**A nanobody on a DUF3887 domain: substitutions at a strand-and-loop surface**

The surface covered here belongs to a bacterial DUF3887 domain-containing protein. It is built mostly from strands and the loops beside them, with one helical phenylalanine at its edge. Aromatic and aliphatic side chains give it greasy patches, while histidines, lysines, asparagines and a glutamate supply polarity and charge. The binder is a nanobody, a single antibody domain that reaches its target largely through its CDR loops. Structures and outcomes alike were computed, not measured, and any real binding would need to be shown by experiment.

Target sequence: MLLTEEEFKSTFPKDGFVNVTQSAQNFNEKEFDEYVRNNLVEALGKMHIGYVYDAKDGTYRHVTFITEVKNIHYIVVLDLKNKKIAGHFVLDLNKEYGL

Starting nanobody sequence: QVQLVESGGGLVQAGDSLRLSCAASGRTSSIYSIAWFRQAPGKEREFVAAIIWETEDTYYADSVRGRFTISKDNAKNTVNLRMNSLKSEDTAIYYCAAGTRKNPHLVPFPKAMDYWGQGTQVTVSS

Residues are numbered sequentially along each chain, not by an antibody scheme. In the starting model, CDR3 did most of the work. Binder N103 and H105 lay near target F12, with H105 also reaching F8, H62 and I75. P104 sat against F17 and Y53, P108 against H73 and L93, and F109 against L91, D92, L93 and Y97. K111 lay along N94 and E96. From CDR2, D57 touched N19 and Y59 met Y51 and Y53, while framework E46 formed a salt bridge with K70. This design was the first parent.

The first mutant carried K111G, near the end of CDR3. It ranked far lower than the parent, which was kept. The lysine had packed on target N94 and E96; with glycine, the model no longer placed the residue with confidence. Glycine has no side chain to cover those residues, which probably contributed to the loss.

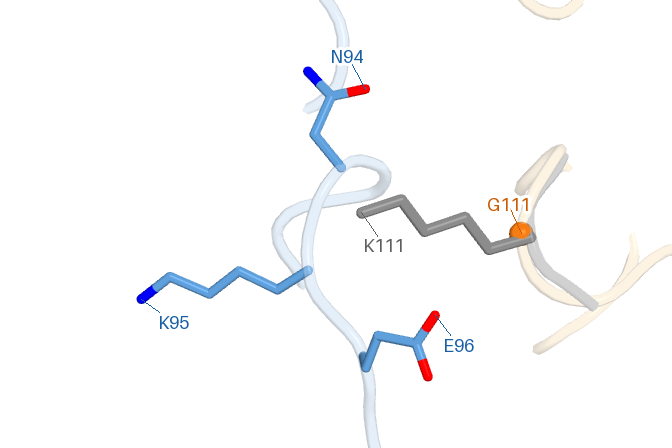
K111G laid onto the parent's pose, with the old side chain gray, the new one orange and target residues N94, K95 and E96 blue. In every panel, a dashed line is a polar contact in that particular model; the discussion ignores those that don't recur across predictions.

T58S/Y59G changed two neighbors in CDR2. The mutant scored below the parent, which stayed in place. Y59 had packed on target Y51 and Y53 and hydrogen-bonded to Y53, whereas G59 only grazed Y51. S58 merely brushed N19, much as T58 had brushed Y51. Loss of the aromatic ring is a likely reason, though the pair was not separated.

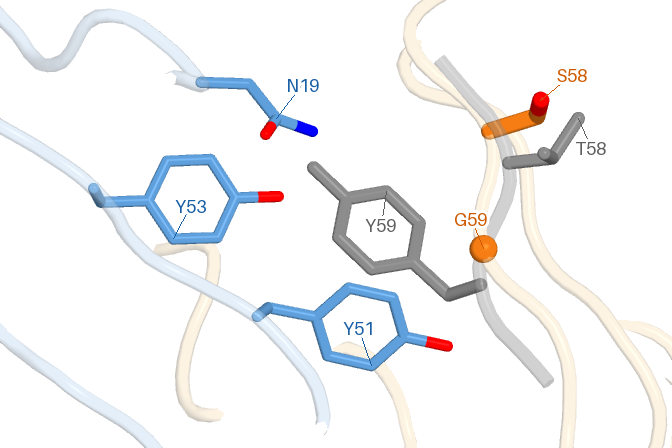
T58S and Y59G beside target residues N19, Y51 and Y53.

H105Y altered the middle of CDR3. Predicted affinity decreased, and the parent was retained. Tyrosine kept the histidine's hydrogen bond to target H62 and its packing on F8 and F12, but exchanged contact with I75 for contact with F17. The larger ring may have suited this site less well, although the contacts alone do not settle it.

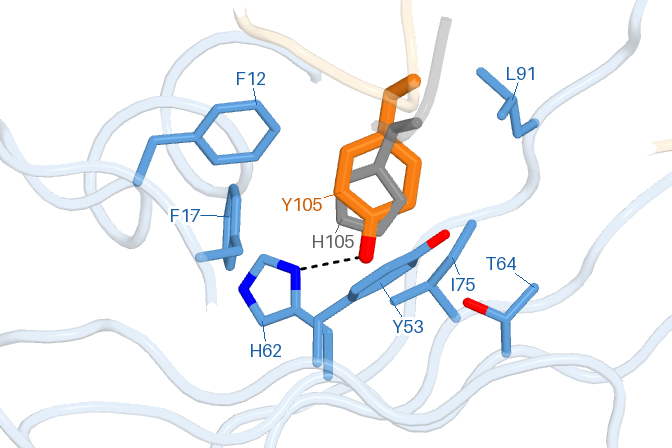
H105Y among target residues F12, F17, Y53, H62, T64, I75 and L91.

N103M/H105W placed two larger side chains in the same loop. The mutant ranked far below the parent, which did not change. N103 had packed on target F12 and hydrogen-bonded to the backbone of L99, while H105 had bonded to H62; neither replacement was confidently placed. Added bulk and lost polarity may both have hurt, and their shares cannot be divided.

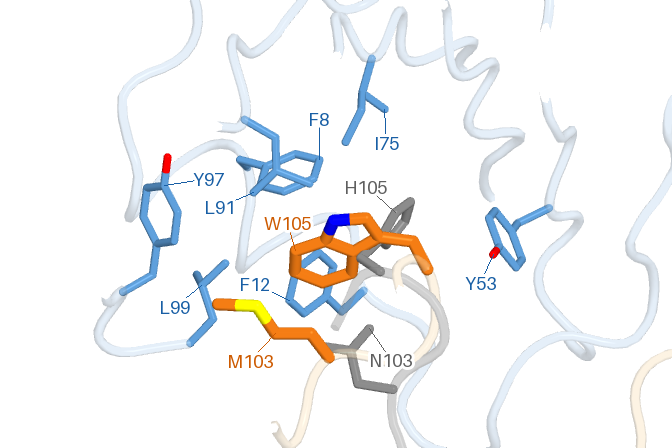
N103M and H105W near target residues F8, F12, Y53, I75, L91, Y97 and L99.

Y59F/H105D combined a CDR2 substitution with one in CDR3. The mutant ranked higher and became the new parent. F59 still packed on target Y51 and Y53 but gave up the hydrogen bond to Y53. D105 still packed on F8 and I75 and bonded to H62, without the histidine's packing on F12 and H62. Elsewhere, D57 gained a hydrogen bond to Y53, the backbone of R45 gained one to N71, and P110 packed on L93. An acidic group beside a histidine can be favorable, but this result alone credits neither substitution.

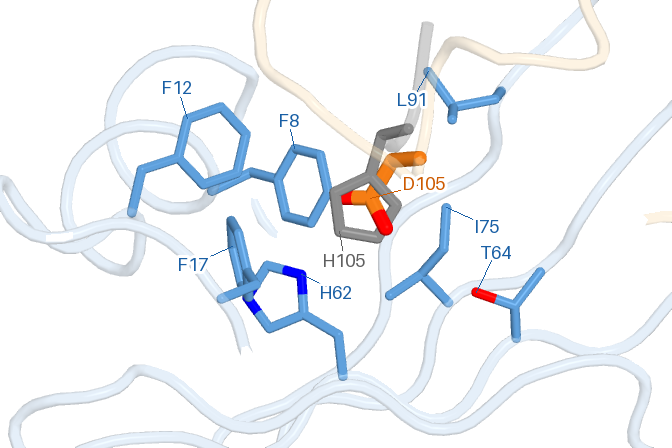
H105D among target residues F8, F12, F17, H62, T64, I75 and L91.

F59G removed the new phenylalanine's side chain. The mutant scored far below the parent, which was kept. F59 had packed on target Y51 and Y53, and the model lost a confident position for its replacement. Since nothing else changed, the drop points to the aromatic side chain, probably through its contact with the two tyrosines.

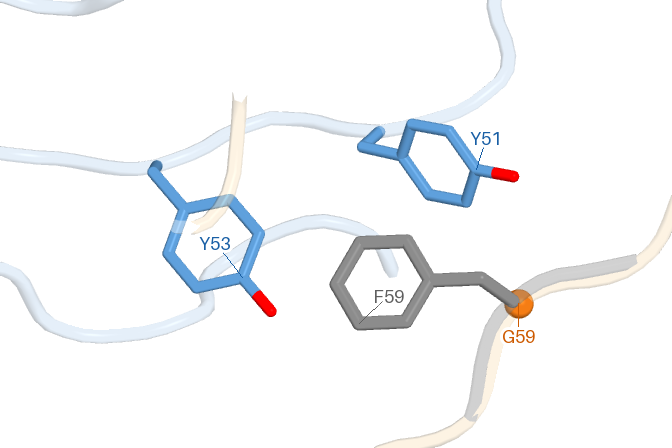
F59G laid onto the parent's pose beside target residues Y51 and Y53.

P110I fell late in CDR3. Predicted affinity increased, and the mutant became the parent. P110 had packed on target L93; I110 instead paired with L93 backbone to backbone and packed on N94. Isoleucine's backbone can hydrogen-bond in ways that proline's cannot, which may explain the gain.

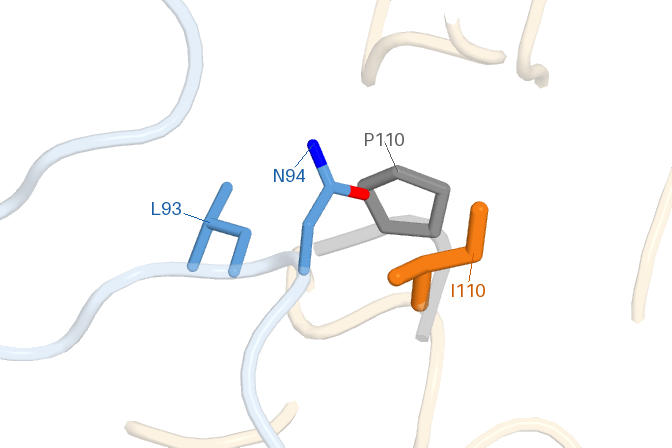
P110I beside target residues L93 and N94.

F59I/P104Y touched both CDR2 and CDR3. The mutant ranked far lower, leaving the parent in place. F59 had packed on target Y51 and Y53, and P104 on F17 and Y53; neither new side chain was placed reliably. Isoleucine is greasy but not aromatic, and tyrosine is much larger than proline, so either could have disturbed this shared patch.

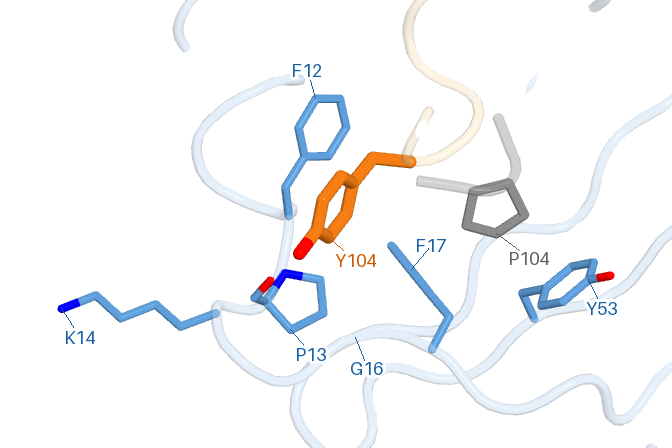
P104Y laid onto the parent's pose near target residues F12, P13, K14, G16, F17 and Y53.

N103K/L106N changed two more CDR3 positions. The mutant scored far below the parent, which carried on. N103 had packed on target F12, while L106 had only skimmed L99. The modelled interface was no longer dependable at either site. A charged lysine may be poorly matched to a phenylalanine, but the two effects remain entangled.

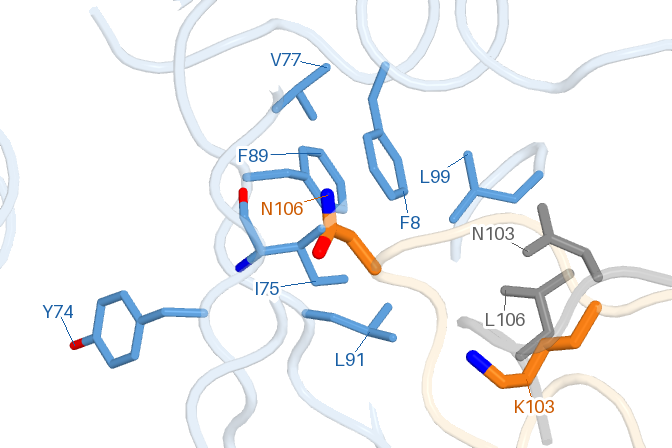
N103K and L106N laid onto the parent's pose near target residues F8, Y74, I75, V77, F89, L91 and L99.

K111N exchanged lysine for a shorter, uncharged side chain. Predicted affinity decreased sharply, and the parent stood. By this stage K111 packed on target N94 and E96 and formed a salt bridge with E96, but N111 had no trustworthy placement. Asparagine cannot replace that charge pairing, a plausible reason for the fall with F109 alongside it.

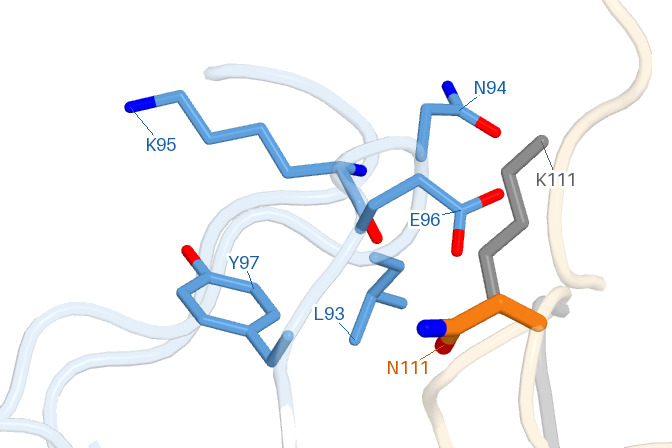
K111N laid onto the parent's pose near target residues L93, N94, K95, E96 and Y97.

D57Q/K111L paired a CDR2 substitution with one in CDR3. The mutant ranked far below the parent, which was unchanged. D57 had packed on target N19 and hydrogen-bonded to N19 and Y53; K111 had its salt bridge with E96. Neither new residue was confidently modelled. Both substitutions removed a charge, and the result does not show which loss mattered more.

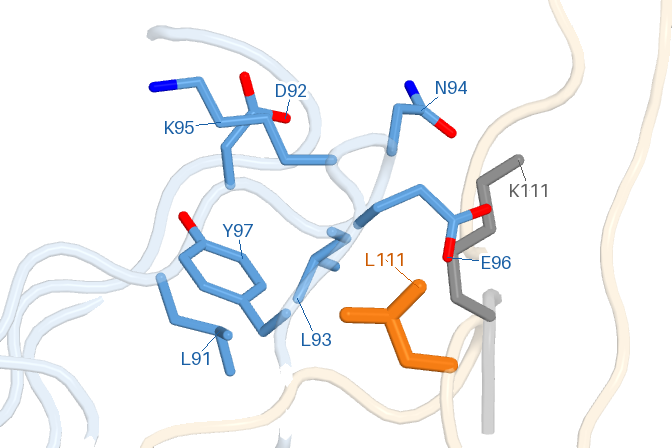
K111L laid onto the parent's pose near target residues L91, D92, L93, N94, K95, E96 and Y97.

D105G/L106S shortened two adjacent CDR3 side chains. The mutant scored far lower, so the parent remained. D105 had packed on target F8 and I75 and bonded to H62, whereas L106 had made only slight contact with L99. The replacements could not be positioned with confidence. Losing the acid is the more obvious cost, but that is an inference from a joint change.

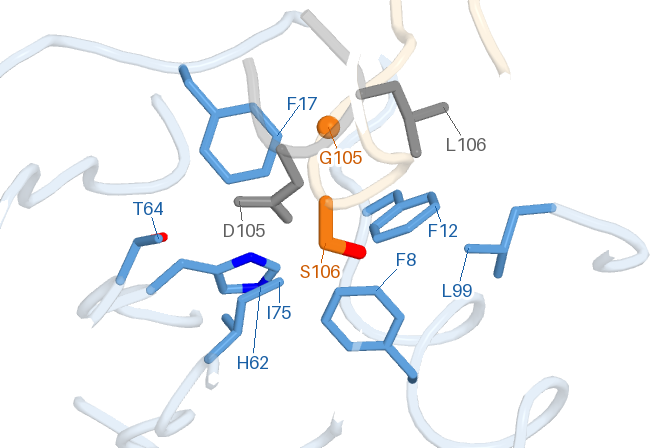
D105G and L106S laid onto the parent's pose near target residues F8, F12, F17, H62, T64, I75 and L99.

F109Y/K111N changed two nearby CDR3 residues together. The mutant ranked higher and became the parent. Y109 packed on target L93, K95 and Y97 and hydrogen-bonded to the backbone of K95 and Y97, while F109 had packed on L93 and Y97 alone. N111 gave up the salt bridge with E96 but bonded to the backbone of K95. As K111N had failed beside F109, asparagine's acceptance here seems to depend on its neighbor; F109Y was not tested by itself.

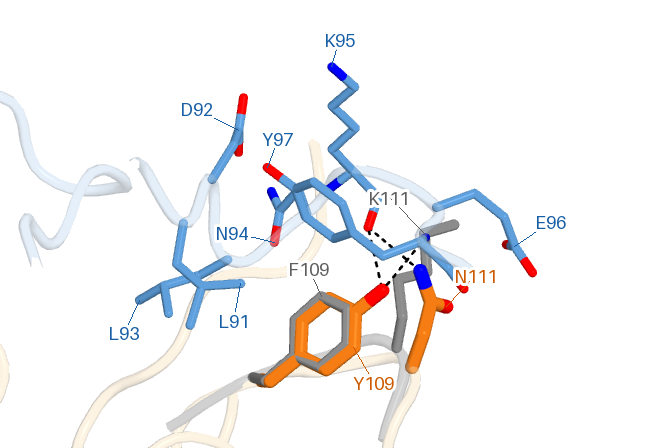
F109Y and K111N among target residues L91, D92, L93, N94, K95, E96 and Y97.

F59Y restored the original CDR2 tyrosine. Predicted affinity fell far below the parent's, and the parent was kept. Y59 packed on target Y51 and Y53 as F59 had, and even regained a hydrogen bond to Y53. The listed contacts therefore do not explain the drop.

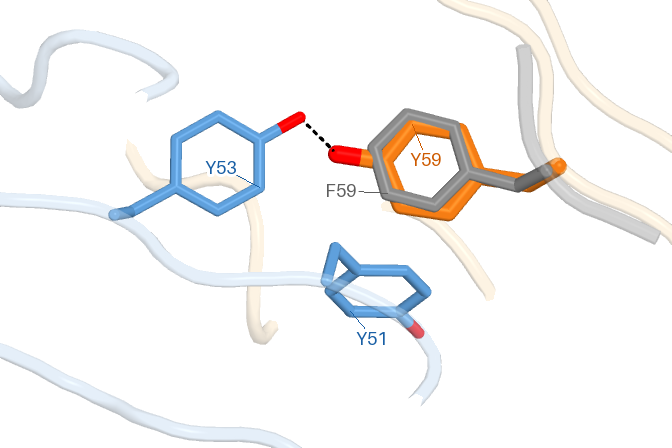
F59Y beside target residues Y51 and Y53.

K102Q lay near the start of CDR3. The mutant scored level with the parent, which was retained. Both lysine and glutamine only brushed target G16 and F17, so the charge at this position probably contributed little.

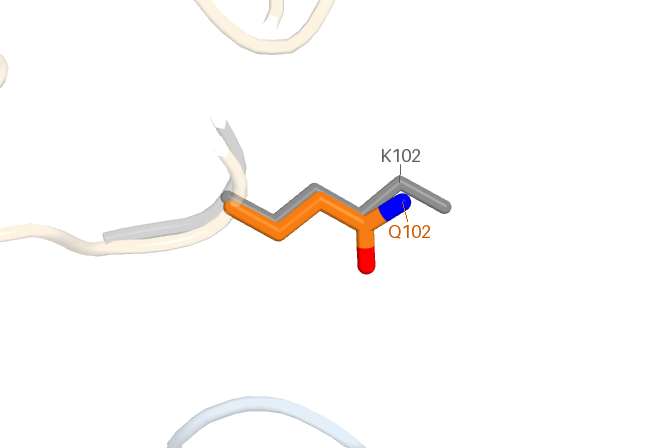
K102Q, with no target residue close enough to be drawn.

Y109L replaced an aromatic side chain with an aliphatic one. The mutant ranked about even with the parent, which stayed. L109 kept the packing on target L93 and Y97 but lost contact with K95 and both hydrogen bonds. Meanwhile N111 gained packing on E96 and a bond to the backbone of N94, and L106 packed on L99. These gains may have offset the losses, so tyrosine's hydrogen bonds do not look essential.

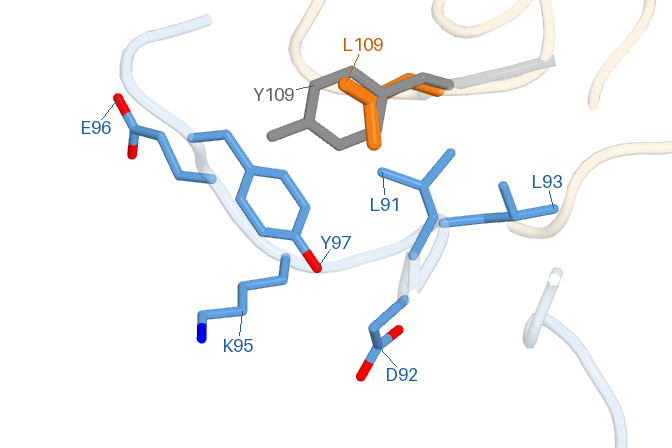
Y109L among target residues L91, D92, L93, K95, E96 and Y97.

D105H brought back the original histidine. The mutant scored below the parent, which was kept. H105 still bonded to target H62 and packed on F8 and I75, and it added packing on F12 and H62. L106 gained contact with L99, while N103 lost its packing on F17. More contact did not help; the acid's charge near H62 may have counted for more.

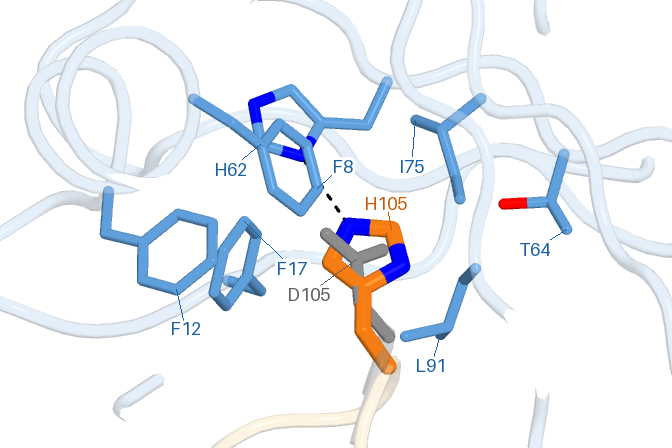
D105H among target residues F8, F12, F17, H62, T64, I75 and L91.

I110F introduced an aromatic ring late in CDR3. The mutant ranked far below the parent, which did not change. I110 had paired with the backbone of target L93 and packed on N94, but F110 found no secure place in the model. The bulkier ring probably did not fit.

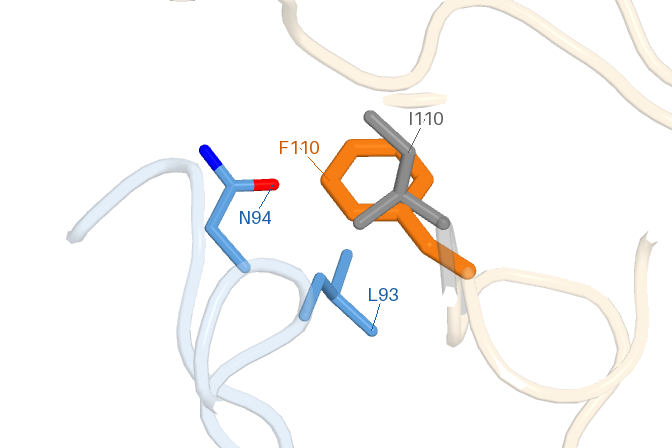
I110F laid onto the parent's pose beside target residues L93 and N94.

F59Y/D105A changed CDR2 and CDR3 together. Predicted affinity dropped far below the parent's, and the parent remained. F59 had packed on target Y51 and Y53, and D105 had bonded to H62; neither replacement was placed with confidence. Alanine cannot supply the acid's charge or hydrogen bond, but F59Y had been harmful alone, so alanine's share is unknown.

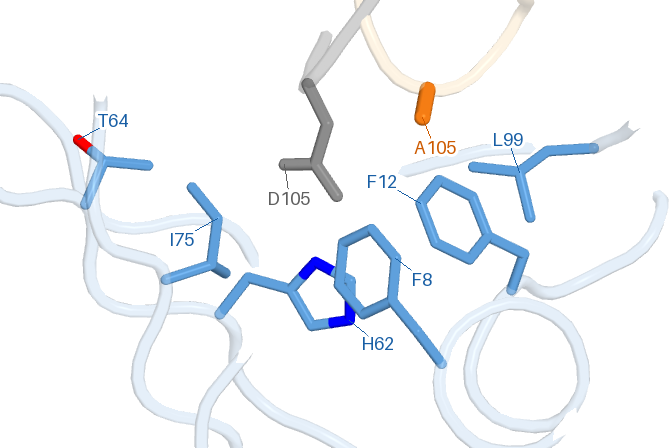
D105A near target residues F8, F12, H62, T64, I75 and L99.

The overall best was the F109Y/K111N mutant, which also carried Y59F, H105D and P110I. It ranked far above the starting design, with a confidently modelled interface.

Final nanobody sequence: QVQLVESGGGLVQAGDSLRLSCAASGRTSSIYSIAWFRQAPGKEREFVAAIIWETEDTFYADSVRGRFTISKDNAKNTVNLRMNSLKSEDTAIYYCAAGTRKNPDLVPYINAMDYWGQGTQVTVSS

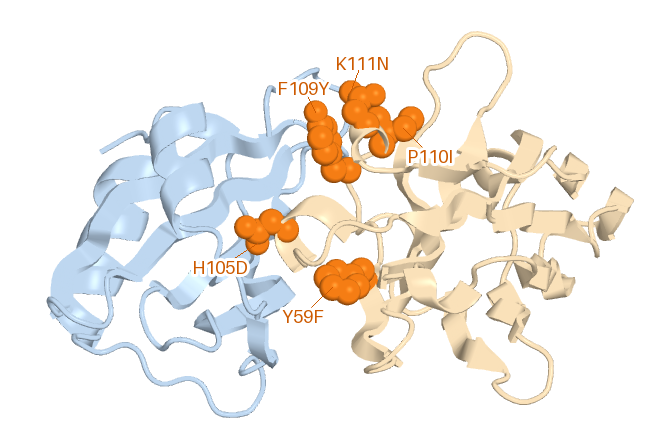
The whole final complex, with the target pale blue, the binder pale orange and the side chains that differ from the start shown as orange spheres.

For this target, the predictions favor a binder that matches each patch separately. Opposite target Y51 and Y53, position 59 needs an aromatic side chain, and phenylalanine was preferred to tyrosine in the later design; glycine should be avoided. Near F8, H62 and I75, position 105 is best filled by a compact acid. Histidine ranked lower there, as did tyrosine in the starting design, while tryptophan, glycine and alanine failed only in company with other substitutions. At position 110, beside L93 and N94, isoleucine was favored over proline, and phenylalanine should be avoided.

Positions 109 and 111 are best chosen as a pair along the stretch from L93 to Y97. Lysine 111 worked with phenylalanine 109, while asparagine 111 worked with tyrosine or leucine 109 but not with phenylalanine. Glycine at 111 was poor in the starting design. Asparagine 103, proline 104, leucine 106 and aspartate 57 are cautiously worth keeping, since they were changed only alongside other residues. Position 102 tolerated glutamine and offers more freedom. Throughout, extra contacts or hydrogen bonds did not guarantee a better prediction: size, charge and neighboring residues had to suit the site too.